# A nanobody against a bacterial STAS domain, edit by edit

The target is a bacterial STAS domain-containing protein: MSHIERKDGVVTMKPGVDIVASQCVGLKKEFLEIINSGEKKISIDLSETEMIDSSGIGLLISIRNSLANNGGGEIELIHLSDDLRQLFKVMRLDNHFTIR

The starting design is a 123-residue nanobody: QVQLVESGGGLVQAGGSLRLSCAASESTFGIESVGWFRQAPGPEREFVATILLSIGYTYYRNSVKGRFTISRDNAKNTVYLQMNNMKPEDTAVYYCAASEAFSLSKVRQFAYWGQGTQVTVSS

The predicted pose of the binder on its target:
């Protein structure tokens, strides 16, 4: 189940699920609601996300683009597993997100 | 549903080589990751090697790096594990596994599994 926390001007959203094709429609809706509410700084907590597929990568890029189009800053990704950190490095996604 | 069939296992002397094959059923549409895992008596299945099909990235357990090579033949829906300079500790049942996600090394990240093929390395 997803969770949203607002602290110090940052919205932290935890999907609570793998970011795969079956989850992408619902997750996109949640992120667009956050962006359309005017939030400018988003952190995505991947502590309960083990897997991402090609639809999931596309979703993350789409959310980043939507936030930028609404005057927001970079999207931060936190609590990635070692495998996800390696995946993002190999795909050069660490150039497009702030990975902590 | 994807079905995976391993072949190429057998008995080999230490220092020798074997090539394992993992053939998929008719279509691998939607499959992104194919990996090899192995299970010796007692311990759980351990990661050996994975290939990410869309980008060609290969990833290896440290103990097999430089000795094993994972590769694919898209025309035959087949992934191979070339195992060189084999050691007695490589003795195990080897399993091919597949995932629709960008999965690298964890058993739980792979949804489809073959039946396994025995590899035995004599000293």

Residues are numbered sequentially along each chain, not by an antibody scheme. Every structure and every change in binding here is a computed prediction, and none has been checked by measurement.

The nanobody leans mostly on CDR3. Its Phe102 makes a backbone-to-backbone hydrogen bond with the target's Ile52 and rests against Asp53, Ser54, Ile57, Leu87 and Met91. The binder's Ala101, Arg108 and Gln109 line the target loop running from Glu50 to Asp53, while its Leu104, Ser105 and CDR2 residue Tyr57 meet a helical face carrying Asp83, Gln86 and Val90. Each round tries an edit on the running best.

1. Does Phe102→Val make this binder stickier to the target? No, it is predicted to be far less sticky. Phenylalanine reaches from the target's loop across to Leu87 and Met91, but with valine the model cannot place the binder reliably. A short side chain that branches right beside the backbone probably cannot span that hydrophobic patch. Phe102 stays.

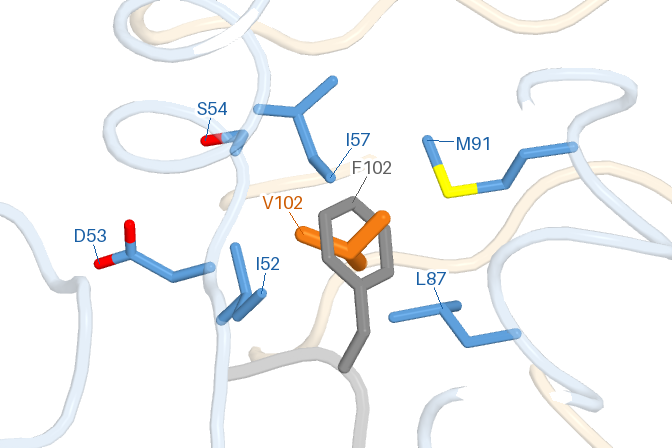
Phe102→Val near the target's Ile52, Leu87 and Met91, with the old side chain in gray, the new one in orange and target residues in blue. Each close-up shows one of several predicted models, with close polar atoms joined by dashes; the text goes by what most predictions agree on, which may be fewer bonds.

2. Would ordering Leu104→Gly give me a better binder? No, the prediction is a much worse one. Leucine lies against the target's Asp83 and Gln86, and with glycine no trustworthy bound arrangement emerges. Removing the side chain likely costs both that packing and some stiffness in CDR3, so Leu104 remains.

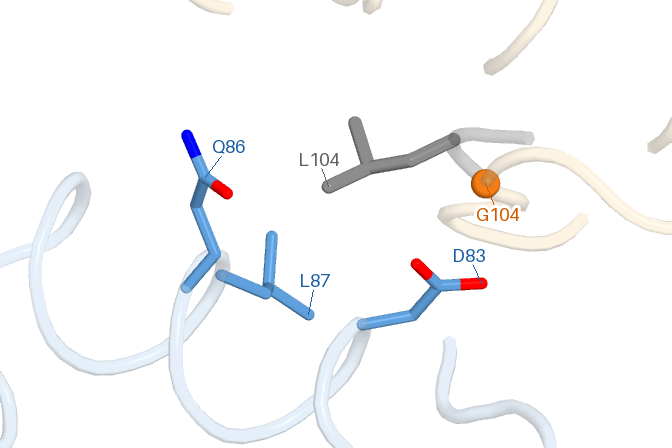
Leu104→Gly beside the target's Asp83, Gln86 and Leu87.

3. What does Tyr57→Phe do to the strength of the complex? Nothing notable, in the model. Dropping the hydroxyl removes a hydrogen bond to the target's Gln86, but the ring still touches Gln86 and Val90. That bond appears dispensable. The running best keeps its tyrosine.

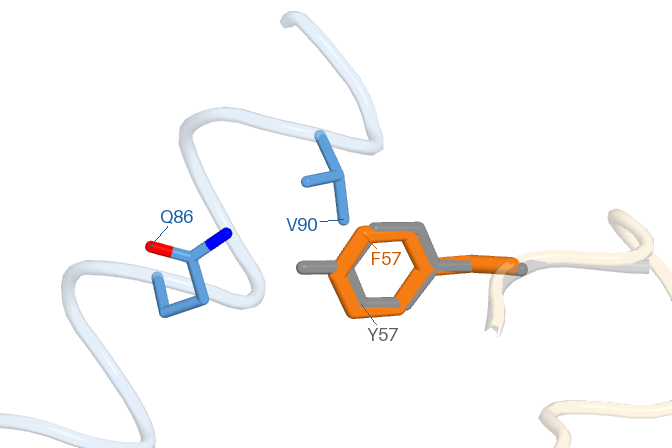
Tyr57→Phe next to the target's Gln86 and Val90.

4. If Phe29→Ser were adopted, would it be worth keeping? Not especially, as predicted binding barely changes. Neither side chain at this CDR1 position makes lasting contact with the target, which probably explains the indifference. The edit is set aside.

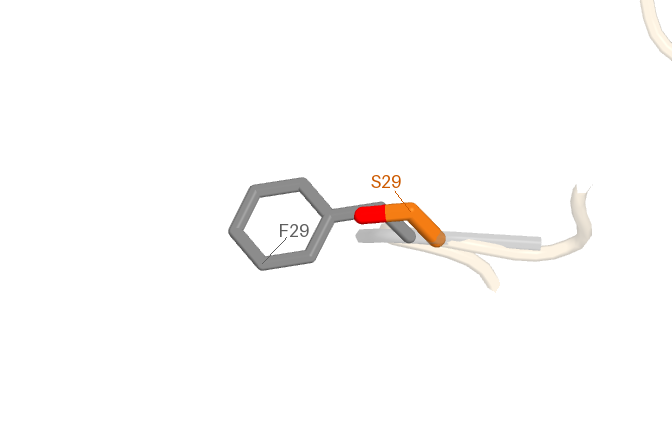
Phe29→Ser, with no target residue close enough to be drawn.

5. What does Arg108→Phe do to binding? It is expected to hold steady. Arginine forms a salt bridge with the target's Glu50, whereas phenylalanine only leans against it. Salt bridges exposed to water often contribute little, and this may be one of them. Arg108 stays.

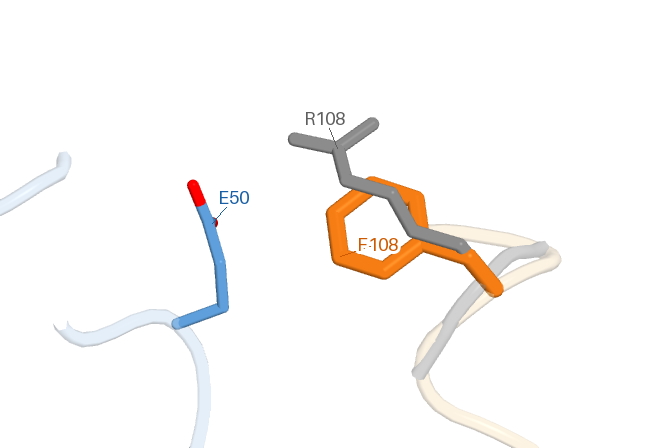
Arg108→Phe alongside the target's Glu50.

6. Would Gln109→Asn tighten or loosen the grip on the target? The model says tighten. Both amides touch the target's Met51, and the new contact appears elsewhere, between the binder's Tyr59 and the target's Gln86. The shorter amide may let the nanobody settle differently, though the local contacts do not explain the gain. Asn109 joins the running best.

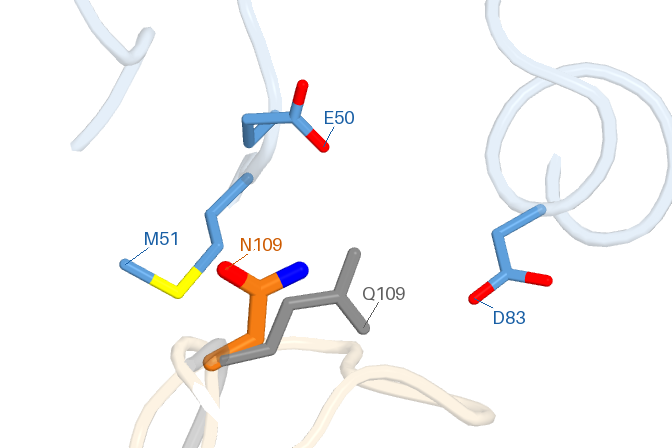
Gln109→Asn near the target's Glu50, Met51 and Asp83.

7. Does Ile55→Val make the binder stickier? No, it comes out less sticky in the prediction. This CDR2 isoleucine only grazes the target's Val90 and Met91, and valine, a carbon shorter, loses steady contact altogether. Even a light hydrophobic touch seems to count here, and Ile55 is retained.

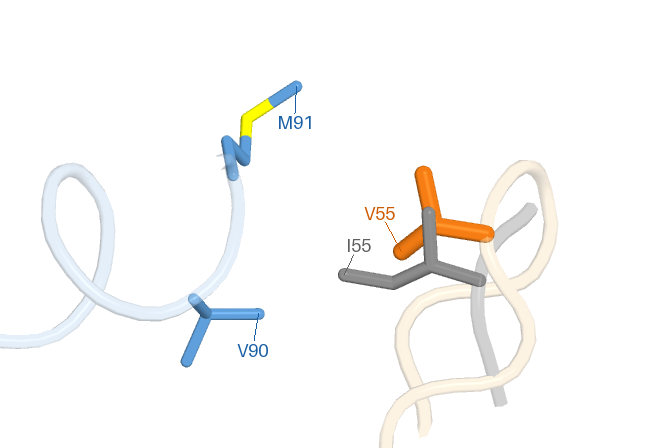
Ile55→Val facing the target's Val90 and Met91.

8. Would ordering Tyr57→Glu get me a better binder? No, a worse one is predicted. Glutamate still touches the target's Val90 but loses the hydrogen bond to Gln86. New contacts from the binder's Leu104 to Leu87 and Lys106 to Asp83 do not make up the difference. Since phenylalanine gave up the same bond without harm, the likelier problem is a charge against a greasy surface. The edit is dropped.

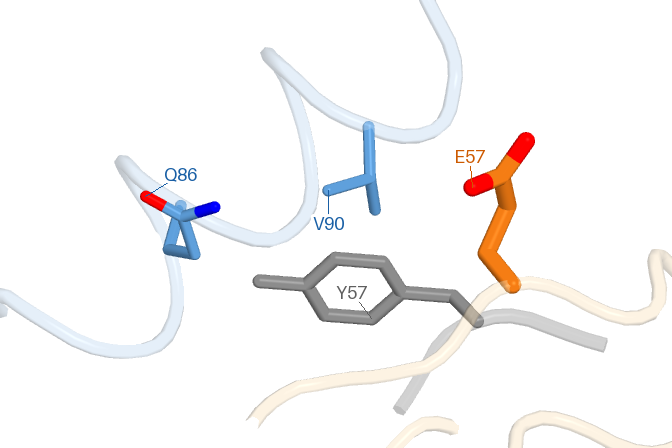
Tyr57→Glu beside the target's Gln86 and Val90.

9. What does Asn109→Ile do to the strength of the complex? It weakens the modelled complex greatly. Isoleucine still touches the target's Met51, but other parts of CDR3 shift: Ala101 loses the target's Asp53, and Leu104 trades Asp83 for Leu87. A branched, nonpolar residue here may disturb how the loop sits. Asn109 stays.

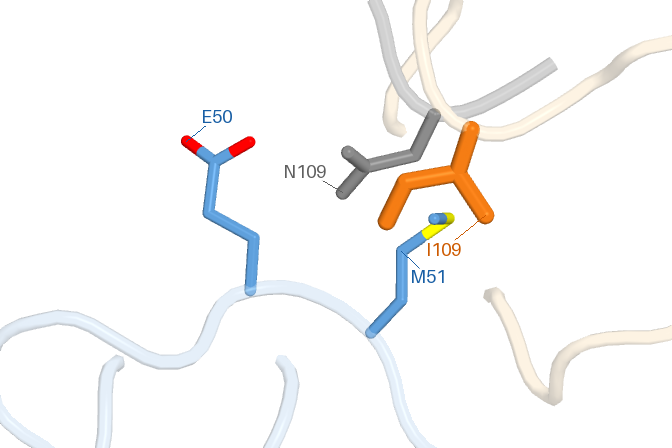
Asn109→Ile by the target's Glu50 and Met51.

10. If Phe102→Leu were adopted, would it be worth keeping? Yes, predicted binding improves. Leucine preserves the backbone hydrogen bond to the target's Ile52 and the contacts with Asp53, Leu87 and Met91, while giving up Ser54. The binder's Glu32, in CDR1, now meets Asp53 and hydrogen bonds to both the side chain and backbone of Ser54. Leucine seems long enough to reach the patch, unlike valine, yet compact enough to let CDR1 approach. It enters the running best.

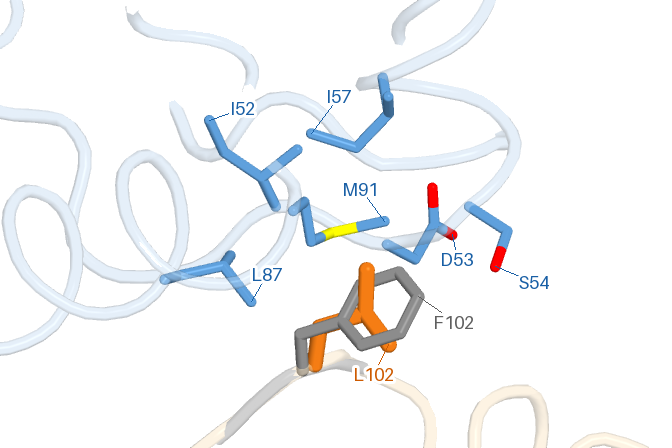
Phe102→Leu among the target's Ile52, Asp53, Ser54, Leu87 and Met91.

11. What does Glu100→Arg do to binding? Nothing notable is predicted. Reversing a charge near the target's Asp53 sounds attractive, but either side chain only brushes that residue, and no salt bridge forms. The position is probably too peripheral to matter much, and Glu100 remains.

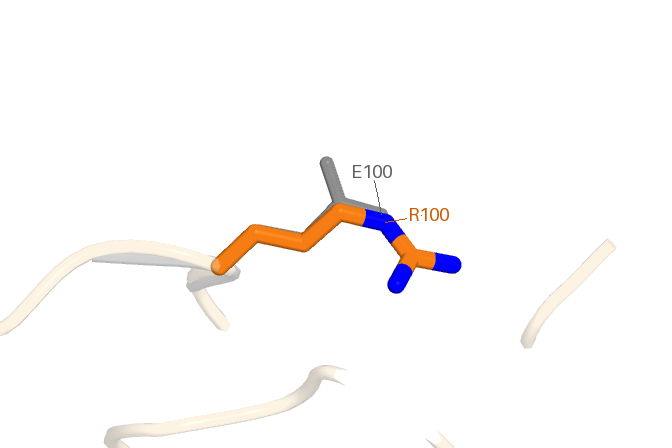
Glu100→Arg, with no target residue near enough to appear.

12. Would Tyr57→Ile tighten or loosen the grip? Tighten it, by the model's estimate. Isoleucine forgoes the hydrogen bond to the target's Gln86 but touches Met91 as well as Val90, and the binder's Ile55 now settles against Met91 too. In CDR3, Leu104 swaps its packing against the target's Asp83 for a backbone hydrogen bond. With phenylalanine neutral and glutamate harmful, a compact hydrophobic side chain looks like the best match. The edit is carried forward.

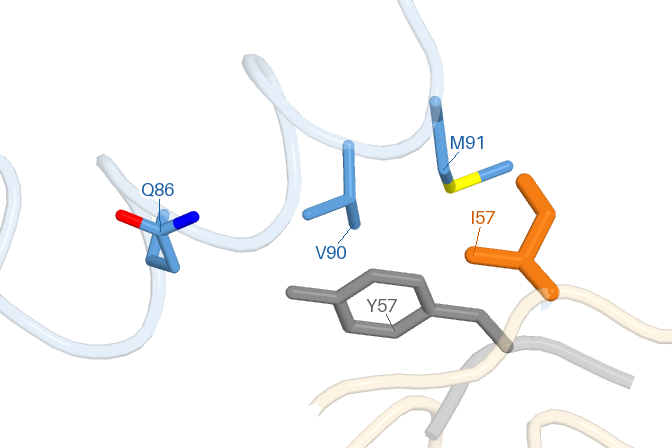
Tyr57→Ile near the target's Gln86, Val90 and Met91.

13. Does Ser103→Asp make the binder stickier? No, it is computed to be far less sticky. Serine makes only glancing contact with the target's Met51 and Asp83, yet with aspartate the model finds no dependable way to seat the binder. A larger, negative side chain may be both crowded and repelled by Asp83. Ser103 stays.

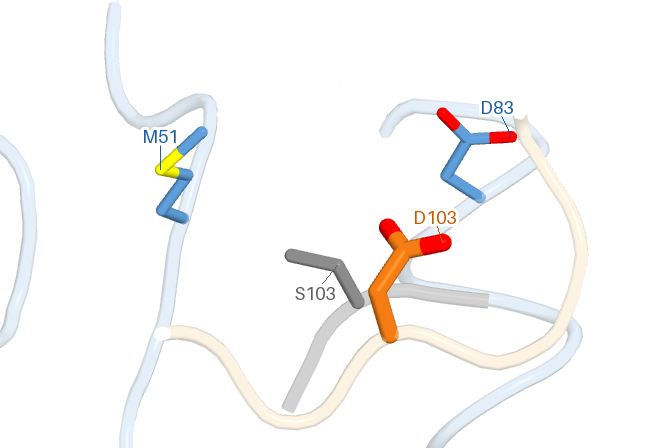
Ser103→Asp near the target's Met51 and Asp83.

14. Would ordering Asn109→Asp give me a better binder than I have now? No, the model expects a worse one. Aspartate has nearly the same shape and still touches the target's Met51, but it brings a negative charge close to Glu50 and Asp83. The backbone hydrogen bond to Asp83 also passes from the binder's Leu104 to Lys106. Repulsion is the natural suspect, and asparagine is kept.

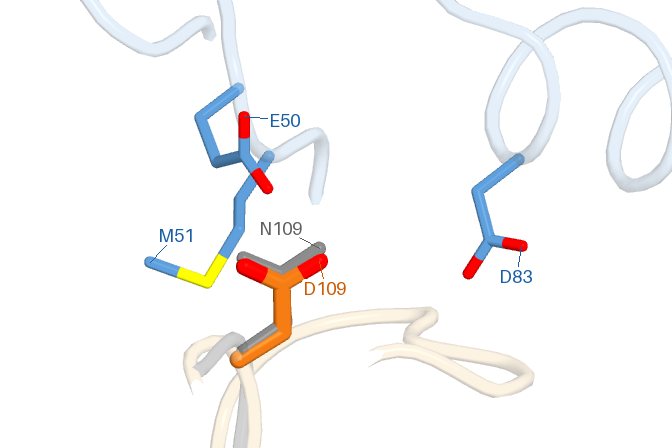
Asn109→Asp among the target's Glu50, Met51 and Asp83.

15. What does Leu104→Met do to the strength of the complex? Little, according to the prediction. Methionine keeps leucine's hold on the target's helix and adds packing against Asp83 and Val90. The binder's Tyr59 gains a hydrogen bond to Gln86, and its Lys106 and Asn109 gain them to Asp83, but Leu102 loses the target's Met91. These changes may cancel, a reminder that more contacts need not mean a better design. Leu104 stays.

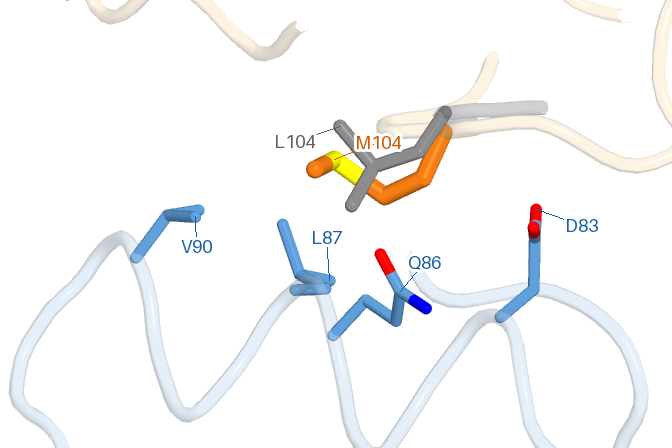
Leu104→Met along the target's Asp83, Gln86, Leu87 and Val90.

16. If Ser105→Asn were adopted, would it be worth keeping? No, predicted binding declines. Serine hydrogen bonds to the target's Asp83 through both backbone and side chain, while asparagine makes no lasting contact. The binder's Leu104 also loses its bond to Asp83, and Ala101 leaves Asp53. New contacts from Tyr59 to Gln86 and Val90, and from Leu104 to Val90, do not compensate. Serine's small hydroxyl apparently fits where the amide cannot, so it stays.

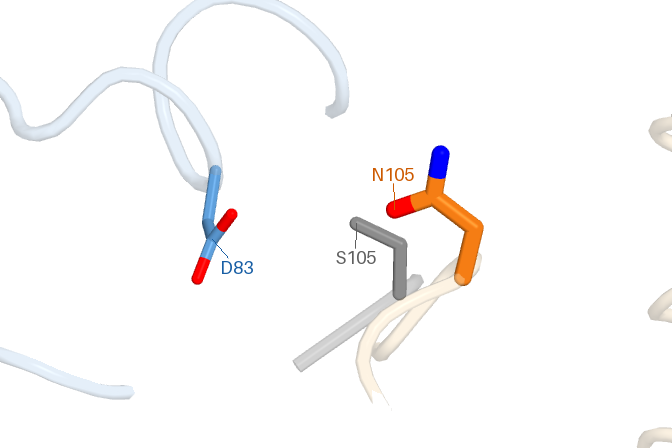
Ser105→Asn beside the target's Asp83.

The best design overall carries Gln109→Asn + Phe102→Leu + Tyr57→Ile. It is predicted to bind far better than the start, with a confidently modelled interface.

Its sequence is: QVQLVESGGGLVQAGGSLRLSCAASESTFGIESVGWFRQAPGPEREFVATILLSIGITYYRNSVKGRFTISRDNAKNTVYLQMNNMKPEDTAVYYCAASEALSLSKVRNFAYWGQGTQVTVSS

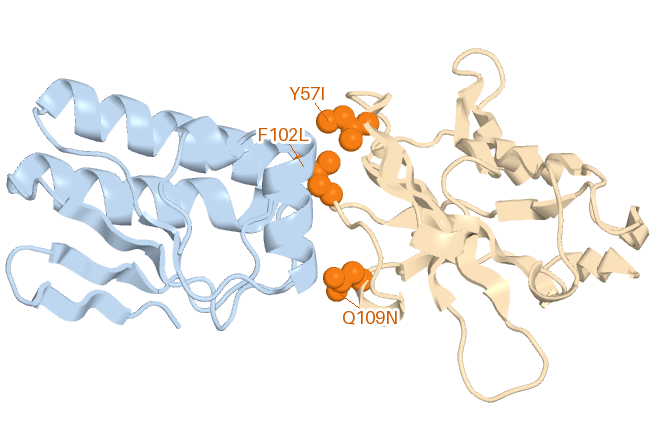
The whole final complex, with the target in pale blue, the binder in pale orange and the side chains that differ from the start as orange spheres.

So what does this target want? The predictions favor aliphatic side chains over its Leu87, Val90 and Met91 patch: leucine at binder position 102, isoleucine at 55 and 57, and leucine or methionine at 104. Residue 102 also holds the target's Ile52 through the backbone. Around that core, they favor small, neutral polar residues, with Ser105 bonding to the target's Asp83, Ser103 close by and Asn109 against Met51. The binder's Glu32 adds hydrogen bonds to the target's Ser54, despite sitting near the like charge of Asp53.

The predictions argue against valine at binder positions 55 or 102, glycine at 104, asparagine at 105 and isoleucine at 109. They also disfavor negative charge at 57, beside the hydrophobic patch, and at 103 or 109, near the target's acidic residues. Positions 29, 100 and 108 look more forgiving, at least for the substitutions tried.